Designing a minibinder against a GmrSD domain protein

The target was a GmrSD restriction endonucleases N-terminal domain-containing protein from Pseudomonadota.

Target sequence: MKVIDNTTVESRPIKWILDEFRKQNLYIDDSFQRNYVWLNKDRISLIETILLGYSIPEIYLWETDTNAATGDTRYSIIDGQQRIRTINQFMAGGLKLTDSGLEFKNPDYRRKEFDDLGDSYKKDFWSYKVSVRFVNKNVQREEIIKMFLRLNKTSNALNPQELRHAEFHGQFISASFEIASLPHWREWETFTDLEIRRMSDIQFASTLLIYIRSGFEDETTQSSINKFYDLLNEKYPGKKQDIAATKDTLDYIREITSESPDLGTALQKKTHAYTIFTLSNHLLNIKHPVSGVGKMLEAWYEWHDQKVAPPQHYKDLVTEYRRLAGSGVQKKTNRQRRFEILCAYLKV

Starting binder sequence: MEEKKERVRELNERLYEAFEEELEKKVKDEEEKKELRPFMKHILNIVMHAVENPEIYKDYIRYHFKLAEEVLSPEGKEVIREIFEVLEE

This is the structural model for those sequences.
Amino acid sequence: MKVIDNTTVESRPIKWILDEFRKQNLYIDDSFQRNYVWLNKDRISLIETILLGYSIPEIYLWETDTNAATGDTRYSIIDGQQRIRTINQFMAGGLKLTDSGLEFKNPDYRRKEFDDLGDSYKKDFWSYKVSVRFVNKNVQREEIIKMFLRLNKTSNALNPQELRHAEFHGQFISASFEIASLPHWREWETFTDLEIRRMSDIQFASTLLIYIRSGFEDETTQSSINKFYDLLNEKYPGKKQDIAATKDTLDYIREITSESPDLGTALQKKTHAYTIFTLSNHLLNIKHPVSGVGKMLEAWYEWHDQKVAPPQHYKDLVTEYRRLAGSGVQKKTNRQRRFEILCAYLKV
Amino acid sequence: MEEKKERVRELNERLYEAFEEELEKKVKDEEEKKELRPFMKHILNIVMHAVENPEIYKDYIRYHFKLAEEVLSPEGKEVIREIFEVLEE
Repeated sequence: MKVIDNTTVESRPIKWILDEFRKQNLYIDDSFQRNYVWLNKDRISLIETILLGYSIPEIYLWETDTNAATGDTRYSIIDGQQRIRTINQFMAGGLKLTDSGLEFKNPDYRRKEFDDLGDSYKKDFWSYKVSVRFVNKNVQREEIIKMFLRLNKTSNALNPQELRHAEFHGQFISASFEIASLPHWREWETFTDLEIRRMSDIQFASTLLIYIRSGFEDETTQSSINKFYDLLNEKYPGKKQDIAATKDTLDYIREITSESPDLGTALQKKTHAYTIFTLSNHLLNIKHPVSGVGKMLEAWYEWHDQKVAPPQHYKDLVTEYRRLAGSGVQKKTNRQRRFEILCAYLKV
Repeated sequence: MEEKKERVRELNERLYEAFEEELEKKVKDEEEKKELRPFMKHILNIVMHAVENPEIYKDYIRYHFKLAEEVLSPEGKEVIREIFEVLEE
């Protein structure tokens, strides 16, 4: 089935888009819209484009359902989530048109919110027509995901860590840079060149600092990490202590891997690297000797990877660990349970 | 220290200009350009952050420049050398 043969392009005023979005008839499918966030300057630039009467990129909506109570057609947003959210934010009074995003310093809208605009600007904004591509409900979800991935491939979007890097210049990102700069990561090849180019090493360093400071956190969304960036931006009490504890834990891991070099392969998987870090921090805190830990963990990951069958008495623990390492890997409870499983294995 | 930061900021501006020229010359894929620009800005941010503690970051910065090697002209590489000279003062 060709997706293009199952689409129609129509124009809709902003009024229609906002009404449908606020009624939840345009909704976000977390499976393919996650982690896509704009800078305020990009949001302001979109609003200026609309105010100037220029076209904006078309929005892609997938027809998915009919609301049984109202008869309304419901659509999943394939592409255009940030444009819709930006328009909604501006019209709700949550965005001021500051110079950071304006190309033209037009006094009619410069430094204003929606409610501050003259009536003719407000009228033009409500009636502004957006091109909408409607995808028919008979298109299979697999094809929608393929289209979503191709649309994102051509879109210049910053990932969440790139956005934090642009926004935050204070103490917590400074600590994250220091941890990411440590030689341990290159020794283990924890991050690919692409992951480093996209700042995934900085984000991972932040996750470890959060663990040292606050224990296990749920990081299935960006809200937890963003909270720590915001709270610890201007002042970071205990910054040096958290960096030292993180480095000491990484040094403990380095001693483990020197005994058992094949364990380094597990450190190339971020889920395992996180769990090994939390375990090693615990072992360091209880002054557990390094001797023997590396060999036990090496055996564990050989069982996990199904290279060797586990002993009968570990079979259920390995099976549970594999499930927790394969789905919901950043859930707080799953992170904590993986840690507990390894503690049981090591009898600590 | 503020004078050192301003010198590094000026060098970063020269480096970015040299990078943009080399990028337009060497890279034809628009998607690759869109990826490389944020990456170069990231490197320059690390350089600015390193001014107060350059020993912590020098190898990290060098590795990042290695990843950008394709888009570093001889002029760009000379600016990088000047950056490290200032960082090590």

Nothing was measured in these trials; every structure and outcome was computed.

1. The first trial combined F39L and Y63V. F39, in the binder's second helix, had packed against target R197, while Y63, in the third, had rested on target R186 and I196 and hydrogen-bonded to D193. The calculation strongly disfavored the pair and could not place the binder reliably. Losing two aromatic rings probably removed important packing, although their separate costs were unknown.

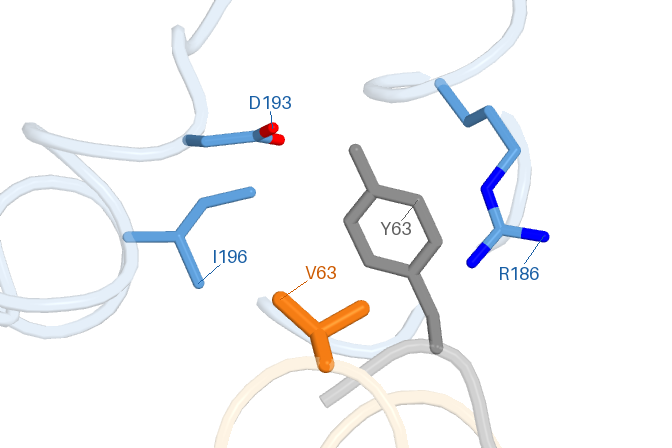
Y63V near target R186, D193 and I196, with the old side chain gray, the new one orange and target residues blue. Each close-up shows one of several predicted models, with close polar atoms joined by dashes; some don't hold up in repeat predictions, and the text doesn't count them.

2. The starting design remained the parent sequence, and Y63E replaced the same tyrosine with an acidic residue. The predicted effect was negative. In a different binding pose, E63 touched target P183 and formed a salt bridge with R186. That charge pair apparently did not compensate for the lost contacts with I196 and D193.

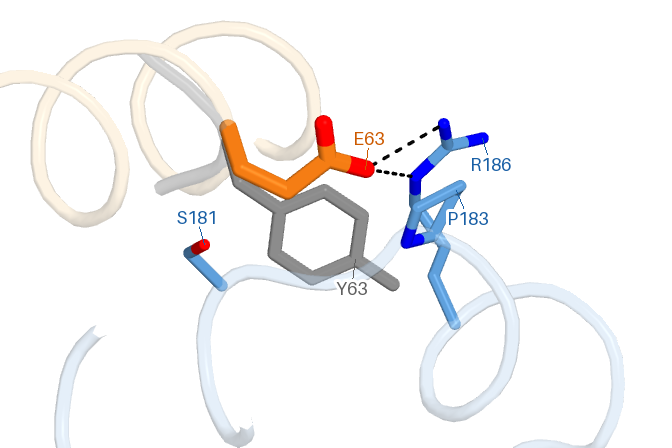
Y63E with target S181, P183 and R186.

3. K34Y changed a second-helix residue with no consistent target contact, and I56L changed a loop residue that lay against target E178. Together they were predicted to be harmless, but offered no gain and were not kept. The binder shifted, Y34 met target N35, and L56 still touched E178, as might be expected of a side chain so similar to isoleucine.

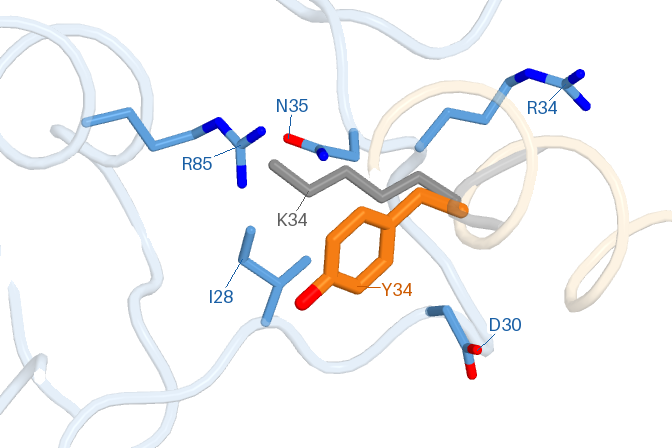
K34Y with target residues including D30, R34 and N35.

4. F39Y added a hydroxyl group to the binder ring that packed against target R197. This was predicted to weaken binding greatly, and no dependable pose emerged. The site may lack room for the hydroxyl or a partner to hydrogen-bond with it.

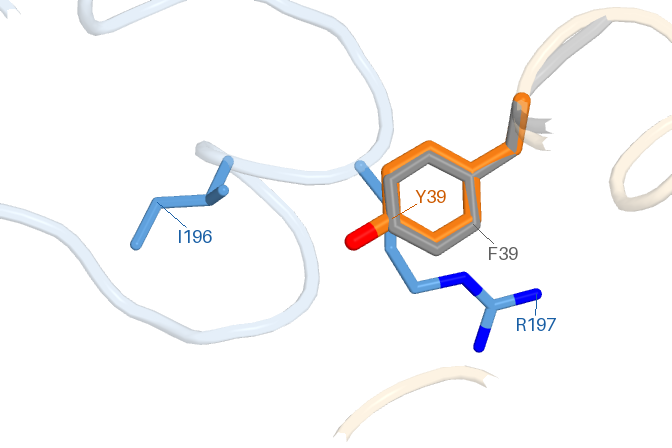
F39Y with target I196 and R197.

5. F39L, at the contact with target R197, was next paired with H42E. Binder H42, a turn further along the helix, had hydrogen-bonded to target H165 and packed against H165, M199 and I202. The predicted effect was strongly negative, leaving the binder's position uncertain. A carboxylate would plausibly suit those nonpolar neighbors poorly, but F39L could also have been responsible.

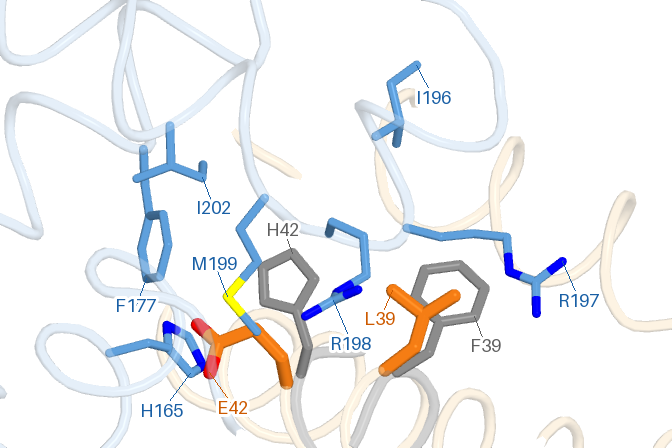
H42E and F39L with target residues including H165, R197, M199 and I202.

6. E55G removed a side chain in the binder's loop that had no lasting contact with the target. The calculation was indifferent, so the parent sequence stayed. The pose moved, but G55 made no regular contact either, suggesting that the position contributed little in this sequence.

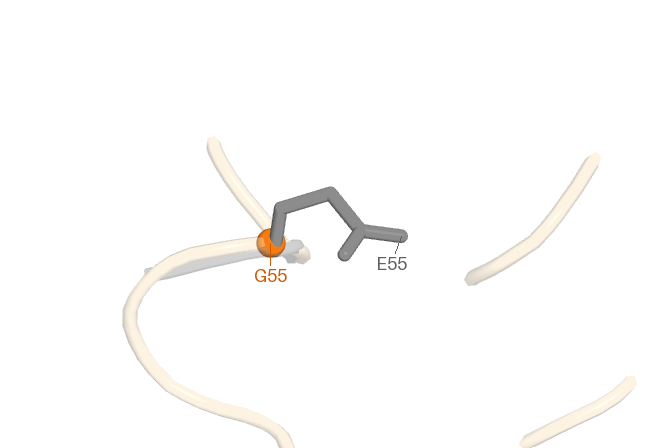
E55G, with no target residue close enough to be drawn.

7. Y63N put a small amide in place of the tyrosine that spanned target R186, D193 and I196. The mutation was predicted to be very harmful, and the model found no convincing arrangement. Asparagine can form hydrogen bonds, but probably lacked the reach and broad packing surface of tyrosine.

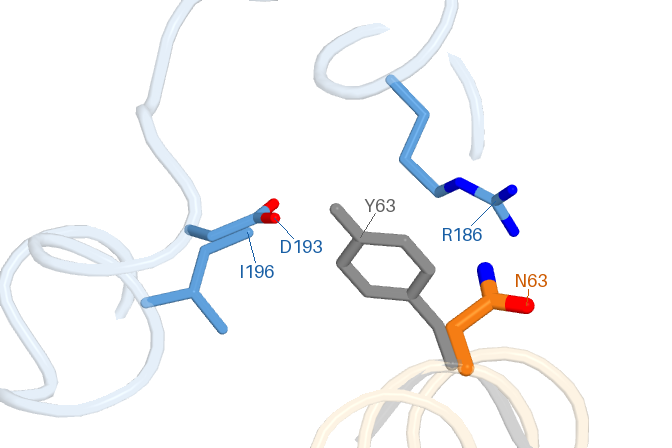
Y63N with target R186, D193 and I196.

8. P38S replaced a proline in the binder's second helix that sat against target L158. Predicted binding became much weaker. The binder shifted, and S38 only grazed target L158, E162 and M199. A small polar side chain was probably a poor partner for the leucine.

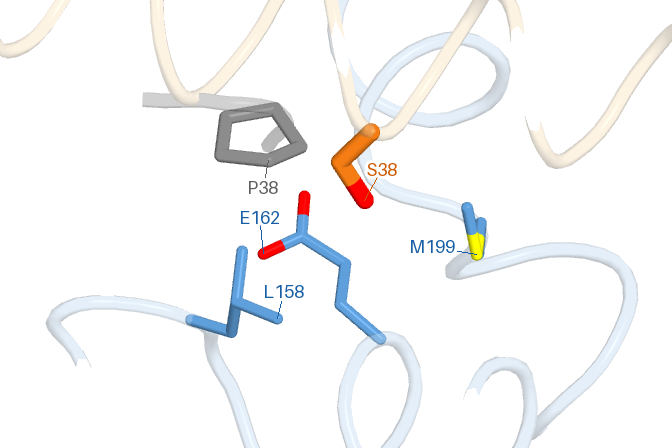
P38S with target L158, E162 and M199.

9. H42Y enlarged the binder residue that touched target H165, M199 and I202. It was disfavored by the calculation. In an adjusted pose, Y42 packed against H165, M199 and F177, but lost both the I202 contact and the hydrogen bond to H165. The larger ring seemed to fit this site less well than histidine.

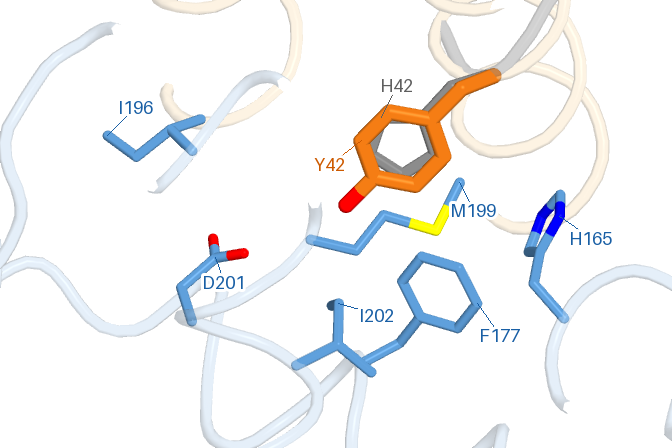
H42Y with target residues including H165, F177, M199 and I202.

10. F39W enlarged the ring beside target R197, while H42N shortened the residue bonded to target H165. The combination was predicted to weaken binding severely and gave no trustworthy pose. Crowding at position 39, lost packing at position 42, or both could have been the cause.

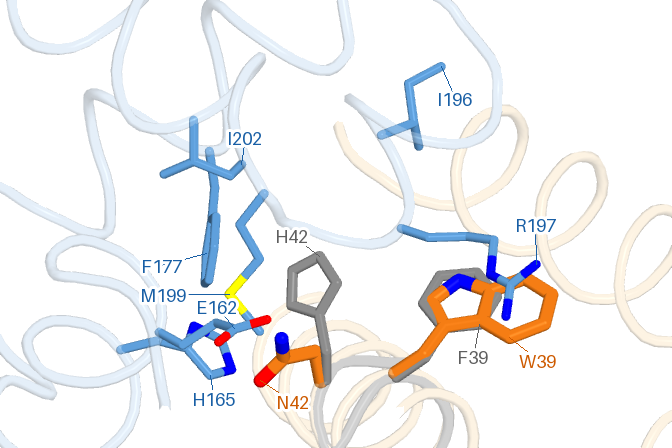
H42N and F39W with target residues including H165, R197, M199 and I202.

11. K34N, at a position without a stable contact, was combined with L67H. L67, in the binder's third helix, had packed against target D193 and I196. The calculation strongly disfavored this variant and left its placement unresolved. A polar ring beside I196 was the likelier problem, although neither mutation was tested alone.

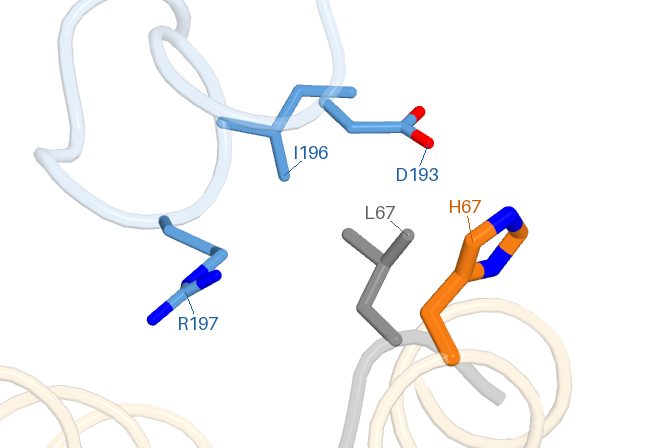
L67H with target D193, I196 and R197.

12. L36M altered a second-helix residue that only brushed target R197. The predicted effect was neutral, and the mutation was not retained. Despite a shift in pose, M36 touched R197 just as lightly, so either nonpolar side chain seemed adequate at this edge of the interface.

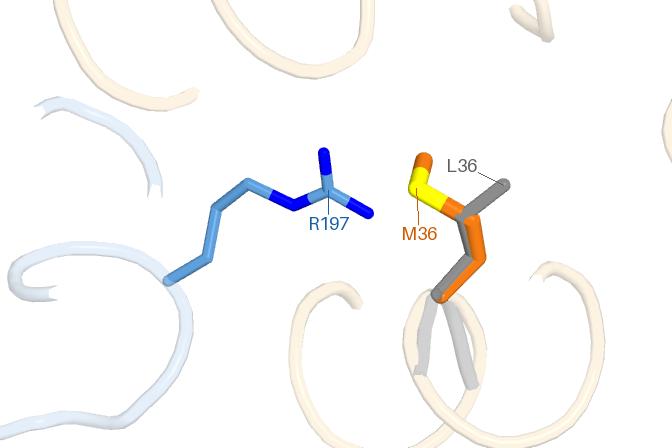
L36M with target R197.

13. L36E and L67Q replaced two binder leucines, the first barely reaching target R197 and the second lying against target D193 and I196. The pair was predicted to be very harmful, with no reliable complex. As in trial 11, a more polar residue at position 67 may have spoiled the packing against I196, but L36E could have contributed.

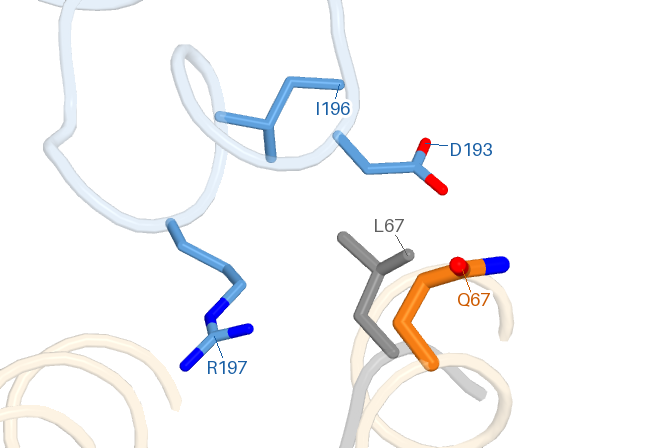
L67Q with target D193, I196 and R197.

14. Y57S shortened a binder loop residue that had lain against target F177, E178 and S181. It was predicted to strengthen binding greatly, and the variant became the parent sequence. S57 touched S181 and formed a backbone hydrogen bond with it. As the pose shifted, binder N53 gained hydrogen bonds to target S174 and E178, although binder E55 came close to the similarly charged E178. Removing the bulky ring probably let the loop settle into these polar contacts.

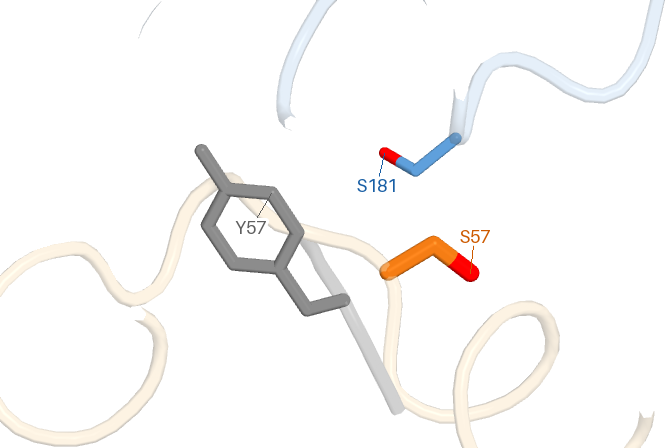
Y57S with target S181.

15. P38I and E55G were made together in the new parent sequence. Here binder P38 only skimmed target N156, L158 and M199, while binder E55 pressed against target E178. The predicted effect was positive, and both mutations were carried forward. I38 packed against L158, and G55 lightly touched E178 and S181. Better hydrophobic packing, relief of charge repulsion, or both could explain the gain. E55G had been neutral in trial 6, but E55 had then made no steady contact with E178.

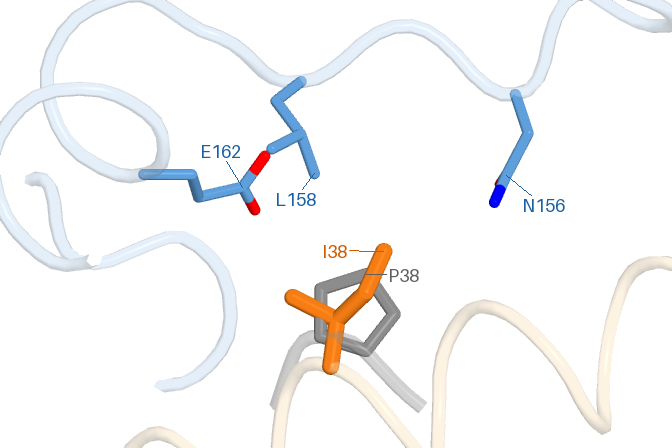
P38I with target N156, L158 and E162.

16. I38L exchanged the binder isoleucine resting on target L158 for its isomer. Predicted binding was essentially unchanged, so I38 stayed. L38 packed against the same leucine, suggesting that hydrophobic bulk mattered more than the position of the branch.

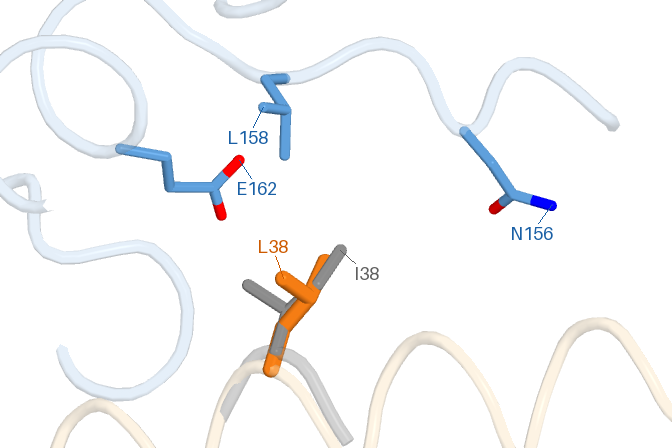
I38L with target N156, L158 and E162.

The best design came from trial 15 and carried P38I, E55G and Y57S. The calculation favored it strongly over the starting design and modelled its interface with confidence.

Final binder sequence: MEEKKERVRELNERLYEAFEEELEKKVKDEEEKKELRIFMKHILNIVMHAVENPGISKDYIRYHFKLAEEVLSPEGKEVIREIFEVLEE

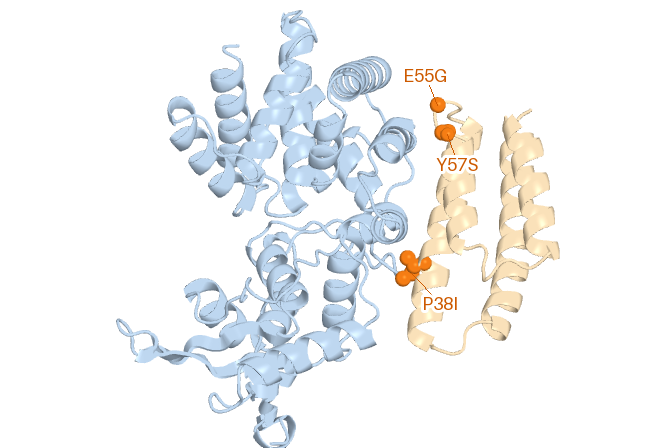
The final complex, with the target pale blue, the binder pale orange and the side chains that differ from the start as orange spheres.

In the binder's second helix, the predictions favor isoleucine or leucine at position 38 against target L158, phenylalanine at 39 against R197, and histidine at 42 against H165 and M199. In the third helix, they favor tyrosine at 63, spanning target R186, D193 and I196, and probably leucine at 67 against I196. In the loop, they favor a small residue, serine, at 57 beside target S181, with binder N53 hydrogen-bonding to target S174 and E178.

Binder N45 bonded to target H165, I46 and H49 packed against F177, Y60 bonded to D201, and H64 touched I196 in the final model, but none of these was varied. The predictions argue against serine at binder position 38, tyrosine at 39, 42 or 57, and smaller replacements for Y63. More tentatively, they discourage polar residues at 67 and an acidic side chain at 55 when it approaches target E178.